Researcher: This site on a DUF433 domain-containing protein mixes aromatic side chains on helices with charged residues and exposed loop backbone. How can a nanobody cover the greasy parts while satisfying the polar ones?

The target is: MPTTVAKYRYITKDTMIHGGEPVIIGTRFPVRSVVFYTVKEGMLPEELVKEFPQLTLAAIYEALSYYYDHRDEIDSLLAVGKFTVL

The starting nanobody, numbered sequentially along its chain, is: QVQLVESGGGSVQAGGSLRLSCAASGSKFRIPAMAWFRQAPGKGREGVAVIDSNTYYADAVKGRFTISQDNAKNTLYLQMNSLKPEDTAMYYCAASLIFISEPDVFDEEAYDYWGQGTQVTVSS

Predicted complex (target, then binder):
């Protein structure tokens, strides 16, 4: 009988950090910020690590994996922040 | 490196208005979170208004101050109306390169970049 592996090694939710949204463990860096910079703004994960040295490629790719399994959750977090246009 | 430069401070009588500006430069991408903080003499620095996924205001300024952002210019504004002597403070622009959620939006430790401040003085 197959056993489940813990789903995420690098992703956690802590109600004391950003209201409990998913973040990279050991940091305050949210999964939605990984998605914003890579998926929405077109940064490579390798560029993102250079800009934010607290991140690792493993954590970034796990955050992207989390996103594709939880699109509704993360897209909702990104959509709430519609900027005002003059 | 993000650089923030505030302007628009000055002296005004109670009931007057001022508009603060904060020009952001040095970012390769859109800045996800920006805020105004203020520090009155002898007091700690406190959050005033934040623009992130939403807009947020401290209770003391709700209905009088409006935060806004020009998407094309990377410029943050604070329109301050019905000014009171209690609003006298050094006003600082702050930015975070990550999204922030309540209740952390008014936590100054959530912001990595700070301007040098612009003085607002409101006389009675």
């Amino acid at each position: 009988m197959p056993t489940t592996v813990a789903k995420y090694r690098y992703i956690t939710k802590d109600t004391m950090i950003h209201g409990g949204e998913p973040v990279i463990i050991g940091t305050r860096f949210p999964v939605r910020s990984v998605v914003f910079y890579t998926v929405k703004e077109g940064m490579l994960p390798e560029e993102l690590v250079k800009e934010f040295p607290q991140l690792t490629l493993a954590a970034i790719y796990e955050a992207l994996s989390y996103y594709y399994d939880h699109r509704d959750e993360i897209d909702s977090l990104l959509a709430v922040g519609k900027f005002t246009v003059l | 490196q993000v650089q923030l430069v505030e302007s628009g401070g000055g002296s005004v009588q109670a009931g007057g208005s001022l508009r603060l500006s904060c020009a952001a430069s040095g970012s390769k991408f859109r800045i996800p979170a920006m805020a105004w903080f203020r520090q009155a003499p002898g007091k700690g620095r406190e959050g005033v208004a934040v623009i992130d996924s939403n807009t947020y205001y401290a209770d003391a300024v709700k209905g009088r101050f409006t935060i806004s952002q020009d998407n094309a210019k990377n410029t943050l504004y604070l329109q301050m109306n019905s000014l009171k002597p209690e609003d006298t403070a050094m006003y600082y622009c702050a930015a975070s390169l990550i999204f922030i959620s309540e209740p952390d939006v008014f936590d100054e430790e959530a912001y990595d970049y700070w301007g040098q401040g612009t003085q607002v003085t409101v006389s009675s």

Modeller: All structures and binding effects here are computed, and none is measured. Each variant is compared with the reference, the best design so far, and all mutations are in the nanobody.

Researcher: Take p.Asp52Thr/p.Ile98Leu/p.Asp104Ser. Asp52 in CDR2 grazes the target. In CDR3, Ile98 rests on target Phe29, Pro30 and Ser33, while Asp104 bonds to target His18 and Arg28.

Modeller: This variant is predicted to bind more weakly, with no reliable pose. Serine cannot keep the salt bridge to target Arg28, which is one possible cause.

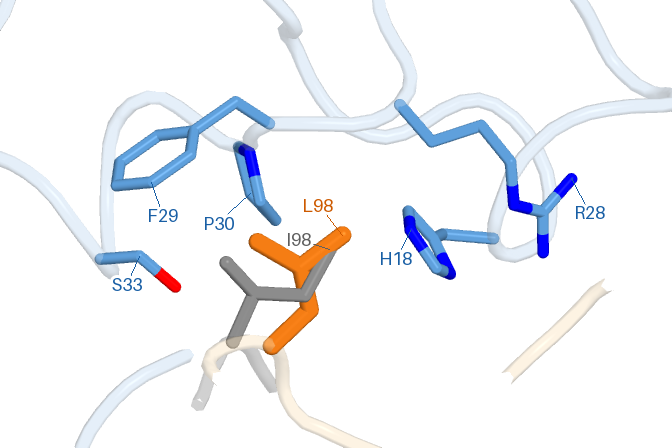
Position 98 in p.Ile98Leu, old side chain gray and new orange, with target Phe29, Pro30 and Ser33 in blue. Each close-up shows one of several predicted models, with close polar atoms joined by dashes; only those that persist from model to model count as bonds in the text.

Researcher: And p.Ile98Val/p.Ile100Val/p.Pro103Asp? Ile100 lies against target His18, and Pro103 skims target Gly19.

Modeller: Weaker binding is predicted, again without a trustworthy pose, so contacts cannot explain it.

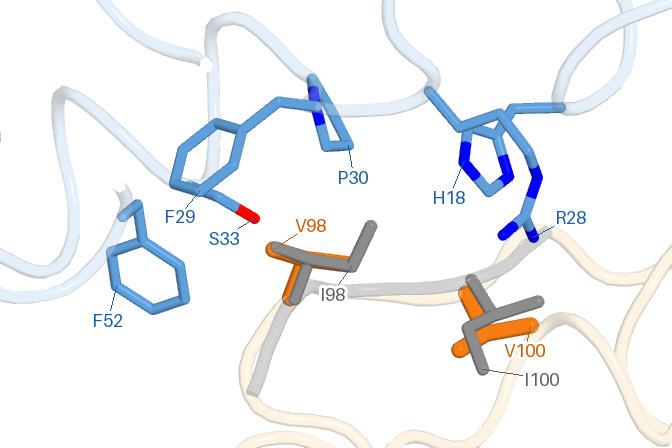
The mutations p.Ile98Val/p.Ile100Val near target His18, Phe29 and Pro30.

Researcher: What about p.Pro32Phe in CDR1? The proline hardly reaches target Phe36, Tyr37 and Phe83.

Modeller: It is predicted to bind far more tightly and becomes the reference. Phe32 packs against all three rings and forms a backbone hydrogen bond with target Thr84. It probably fills an underused aromatic patch, and unlike proline it has a backbone NH to offer.

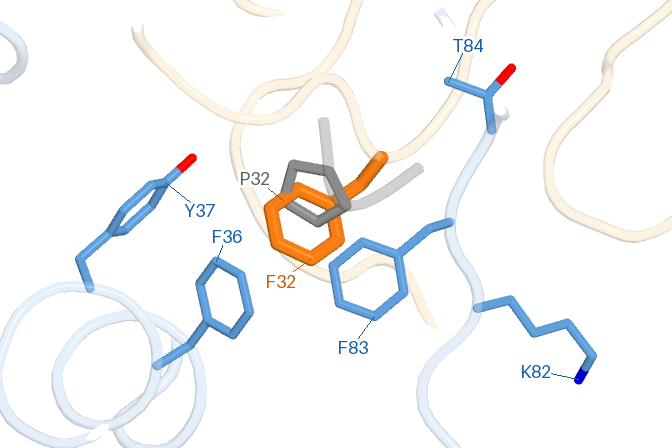
The mutation p.Pro32Phe beside target Phe36, Tyr37, Phe83 and Thr84.

Researcher: Consider p.Ile31Leu/p.Phe32Ile/p.Asp112Tyr. Ile31 contacts target Thr84, Phe32 sits among those rings, and Asp112 in CDR3 brushes target Phe52.

Modeller: The prediction is weaker binding. Leu31 reaches target Leu86, but Ile32 keeps only target Phe83 of the three rings. Lost aromatic packing is a plausible cause.

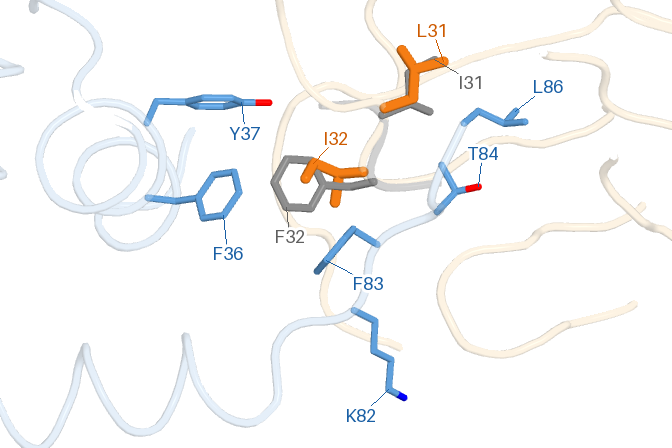
The mutations p.Ile31Leu/p.Phe32Ile with target Phe36, Tyr37, Phe83 and Leu86.

Researcher: How about p.Ile51Ser in CDR2, where isoleucine just grazes target Thr84?

Modeller: Predicted binding is about the same, so the reference stays. Serine is equally marginal, suggesting this side chain contributes little.

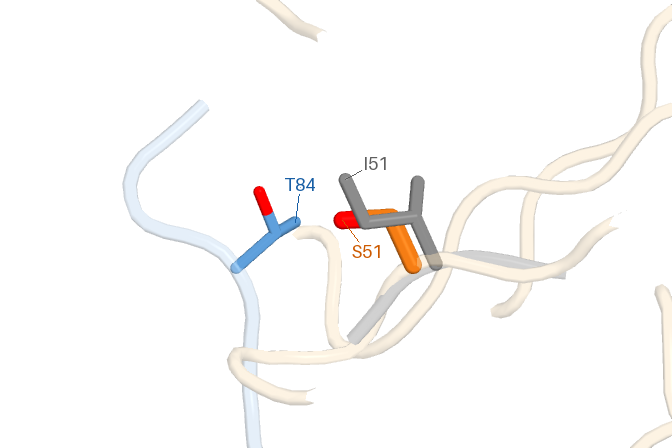
The mutation p.Ile51Ser near target Thr84.

Researcher: Take p.Asp52Tyr/p.Ile98Val/p.Asp104Glu. Asp52 now touches target Lys82, Ile98 also reaches target Phe52, and Asp104 holds target His18 and Arg28.

Modeller: This one is predicted to bind more tightly, and all three mutations carry forward. Tyr52 makes a backbone hydrogen bond with target Thr84, while Val98 gives up target Phe52. Glu104 keeps the polar bonds and adds packing on target His18, perhaps through its extra length. No single mutation can be credited.

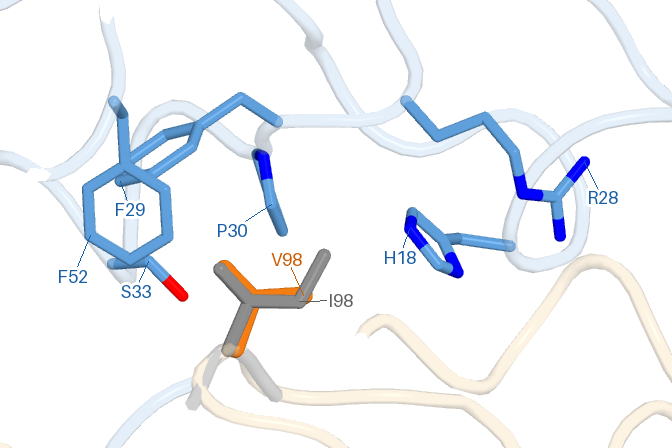
The mutation p.Ile98Val with target Phe29, Pro30, Ser33 and Phe52.

Researcher: What does p.Val98Ile do alone? Valine covers target Phe29, Pro30 and Ser33.

Modeller: It leaves predicted binding essentially unchanged, and valine stays. Isoleucine regains target Phe52 to no evident benefit, so the preceding gain probably came from position 52, 104 or both.

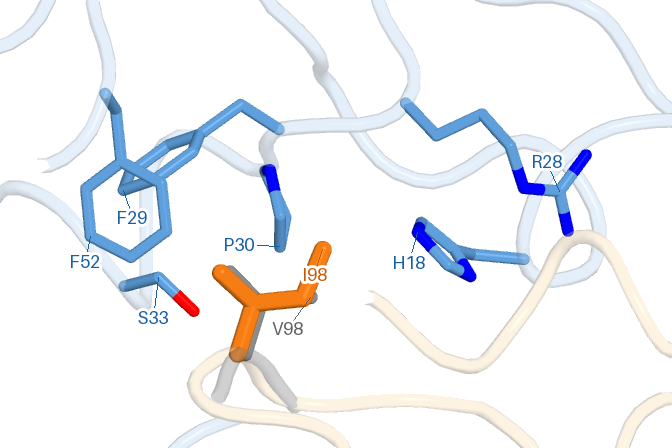
The mutation p.Val98Ile with target Phe29, Pro30, Ser33 and Phe52.

Researcher: And p.Ile31Tyr/p.Tyr56Lys/p.Pro103Gly? Ile31 leans on target Leu86, and the other two lack lasting contacts.

Modeller: The variant is predicted to bind about as tightly as the reference, which stands. Tyr31 adds target Val85, while Lys56 and Gly103 remain unengaged. The effects may be small or may cancel.

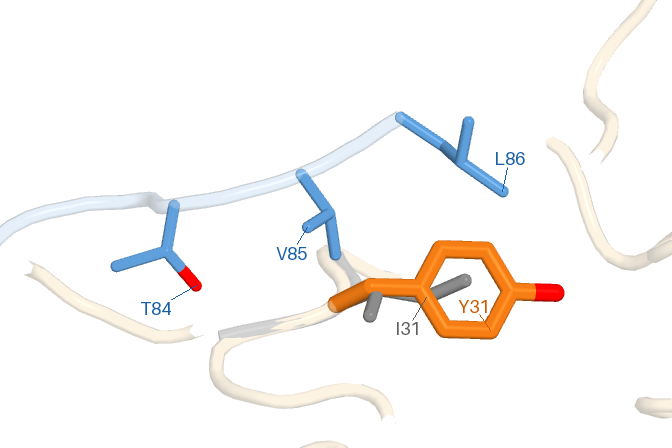
The mutation p.Ile31Tyr beside target Thr84, Val85 and Leu86.

Researcher: Consider p.Ser53Tyr/p.Val98Pro/p.Glu109Lys. Ser53 in CDR2 touches target Lys82, Val98 fills its usual patch, and Glu109 in CDR3 has packing and a backbone hydrogen bond with target Arg28.

Modeller: It is predicted to bind much more weakly. Tyr53 gains contacts, but Pro98 loses target Pro30 and Ser33, and Lys109 scarcely meets target Arg28. Proline may distort the loop, and lysine may be repelled by the arginine.

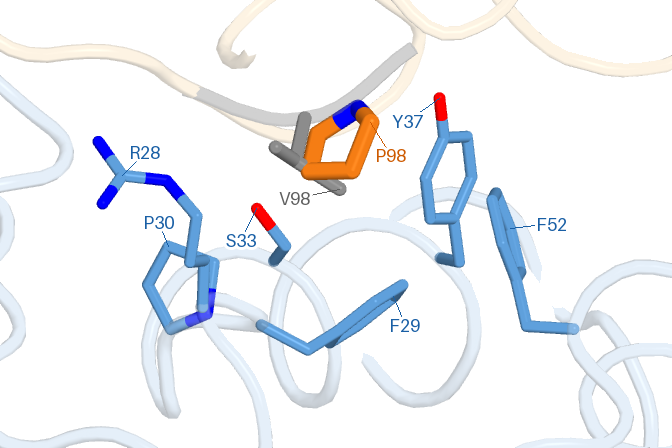
The mutation p.Val98Pro with target Phe29, Pro30, Ser33 and Phe52.

Researcher: What about p.Val98Asp, on that same patch of target Phe29, Pro30 and Ser33?

Modeller: Far weaker binding is predicted. Aspartate hydrogen-bonds to target Ser33, but that probably cannot repay stripping water from a charge beside nonpolar rings.

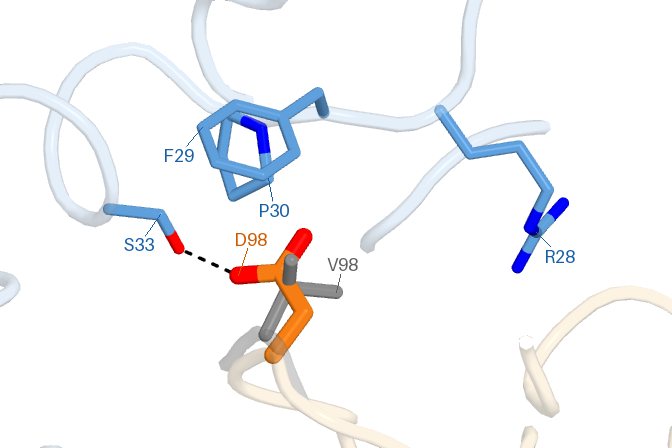
The mutation p.Val98Asp against target Phe29, Pro30 and Ser33.

Researcher: Take p.Ile31Arg/p.Tyr52Phe/p.Tyr113Met. Ile31 contacts target Leu86, Tyr52 bonds to target Thr84, and Tyr113 in CDR3 hydrogen-bonds to target Glu51.

Modeller: This is predicted to bind far more weakly. Arg31 keeps target Leu86 and gains a backbone bond to target Thr84, but both tyrosines' hydrogen bonds vanish. Those losses may matter, as may a charge beside leucine.

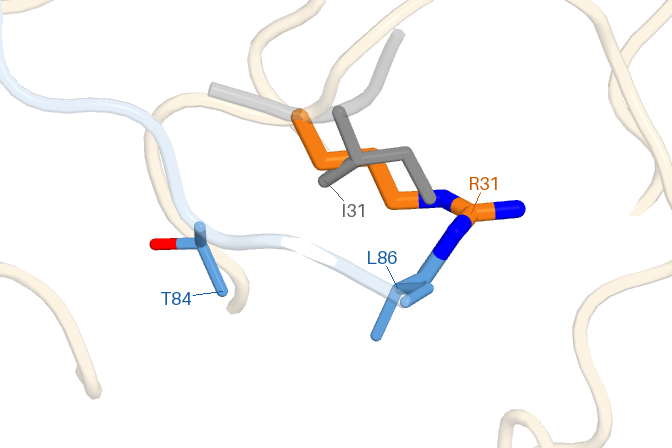
The mutation p.Ile31Arg near target Thr84 and Leu86.

Researcher: And p.Ile31Val, shortening the side chain on target Leu86?

Modeller: Binding is predicted to stay much the same, and the reference holds. Valine only skims target residues 83 to 86, so close packing here seems dispensable.

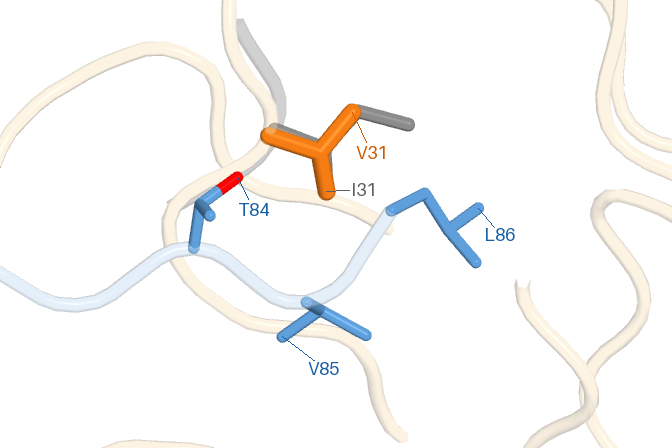
The mutation p.Ile31Val along target Thr84, Val85 and Leu86.

Researcher: How about p.Val98Pro/p.Phe99Thr/p.Ile100Trp? Next to Val98 and its patch, Phe99 nestles among target Arg32, Ser33, Phe36, Leu78 and Gly81. Ile100 contacts target His18 and Arg32.

Modeller: The prediction is much weaker binding, with no dependable pose. Removing so well surrounded a ring could be costly, though proline or bulky tryptophan could also disrupt the loop.

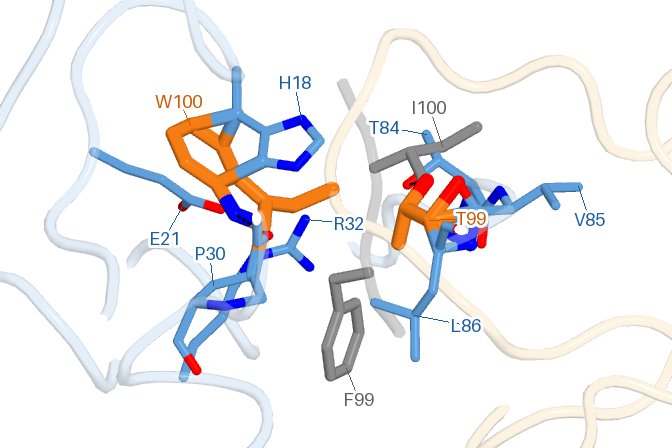
The mutations p.Phe99Thr/p.Ile100Trp with target His18, Pro30 and Arg32.

Researcher: Consider p.Phe32Leu/p.Ile100Val/p.Val105Leu. Phe32 meets the three target rings, Ile100 rests on target His18, and Val105 in CDR3 has no stable contact.

Modeller: This variant is predicted to bind more weakly. Leu32 loses target Tyr37, Val100 hardly reaches target His18, and Leu105 stays free. Both smaller side chains probably leave gaps.

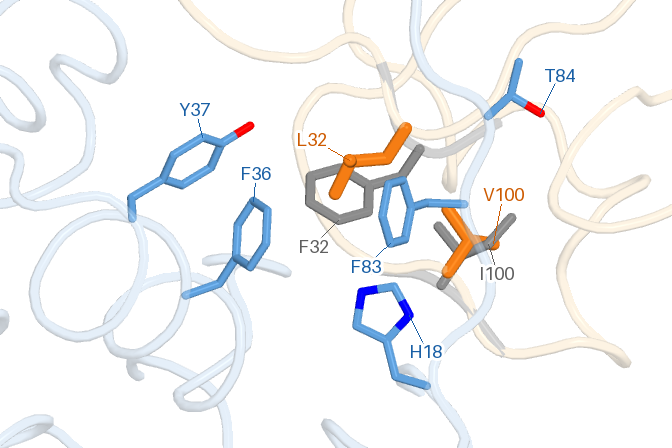
The mutations p.Phe32Leu/p.Ile100Val with target His18, Phe36, Tyr37 and Phe83.

Researcher: What about p.Ile31Leu/p.Leu97Tyr? Ile31 touches target Leu86. Leu97 in CDR3 lies on target Phe52 and makes a backbone hydrogen bond with target Tyr37.

Modeller: Much weaker binding is predicted. Both positions keep those contacts, and Tyr97 adds target Phe29 and Gln54, so the contacts offer little explanation. Since position 31 tolerates valine, crowding by Tyr97 is a tentative guess.

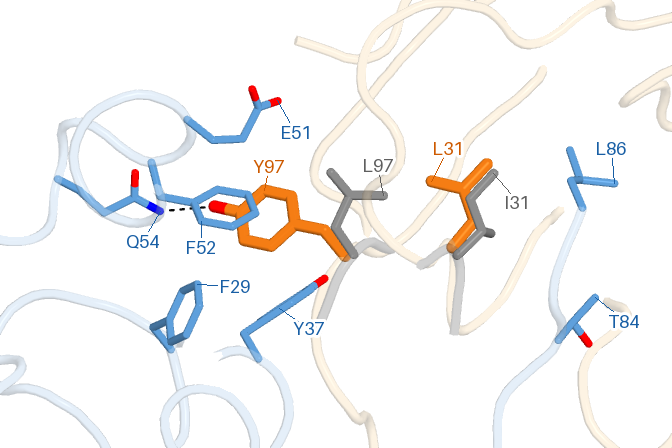
The mutations p.Ile31Leu/p.Leu97Tyr with target Phe29, Phe52, Gln54 and Leu86.

Researcher: And p.Ile31Tyr/p.Val105Leu, from an isoleucine on target Leu86 and a valine with no steady partner?

Modeller: The pair is predicted to bind more tightly and becomes the reference. Tyr31 keeps target Leu86 and adds a backbone bond with target Thr84, while Leu105 remains unengaged. Tyrosine may seat CDR1 better, but neither mutation appears alone, and Arg31 makes the same bond in a variant predicted to be far weaker.

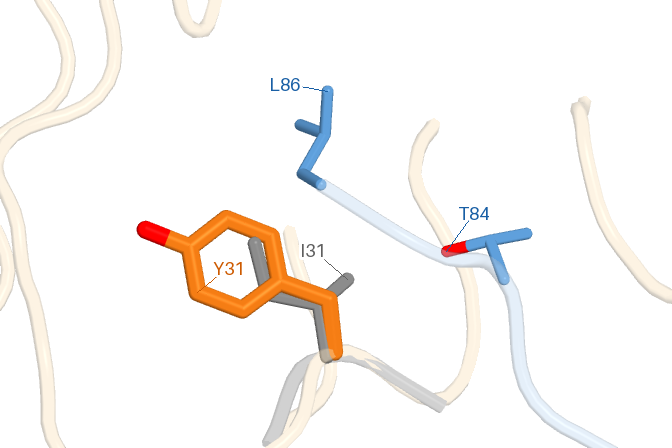
The mutation p.Ile31Tyr beside target Thr84 and Leu86.

Researcher: Take p.Lys28Ile/p.Val98Thr/p.Glu104Asp. Lys28 in CDR1 touches target Met43 and pairs with target Glu47. Val98 occupies its patch, and Glu104 holds target His18 and Arg28.

Modeller: It is predicted to bind far more weakly, and its pose is uncertain. Losing lysine's charge, placing a hydroxyl against nonpolar rings and shortening the acid could each contribute.

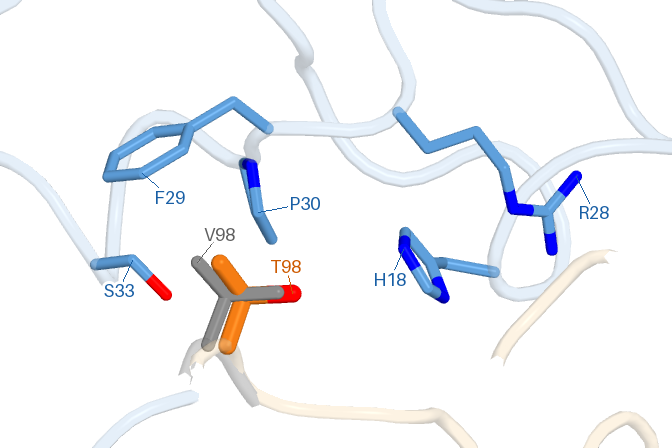
The mutation p.Val98Thr near target Phe29, Pro30 and Ser33.

Researcher: Which design is best overall?

Modeller: The one carrying p.Ile31Tyr/p.Pro32Phe/p.Asp52Tyr/p.Ile98Val/p.Asp104Glu/p.Val105Leu. It is predicted to bind far more tightly than the start, with a confidently modelled interface.

Its sequence is: QVQLVESGGGSVQAGGSLRLSCAASGSKFRYFAMAWFRQAPGKGREGVAVIYSNTYYADAVKGRFTISQDNAKNTLYLQMNSLKPEDTAMYYCAASLVFISEPELFDEEAYDYWGQGTQVTVSS

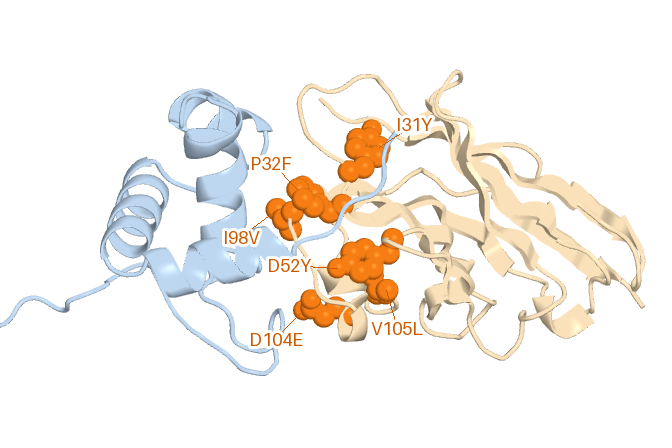
The final complex, target pale blue and nanobody pale orange, with side chains that differ from the start as orange spheres.

Researcher: So what does this target want from a binder?

Modeller: Most clearly, the predictions favor phenylalanine at nanobody position 32, against target Phe36 and Phe83, and valine or isoleucine at 98, against target Phe29 and Pro30. On evidence from combined mutations, they favor keeping the nonpolar Leu97, Phe99 and Ile100, with tyrosines at 31 and 52 beside the target's C-terminal stretch. Around that core they favor matched polar partners: nanobody Glu104 and Glu109 at target Arg28, Lys28 at target Glu47, and Tyr113 at target Glu51.

They disfavor aspartate at 98 and, less certainly, proline there, smaller side chains at 32, 99 or 100, tyrosine at 97, and a positive charge facing target Arg28. Extra contacts alone do not ensure tighter predicted binding.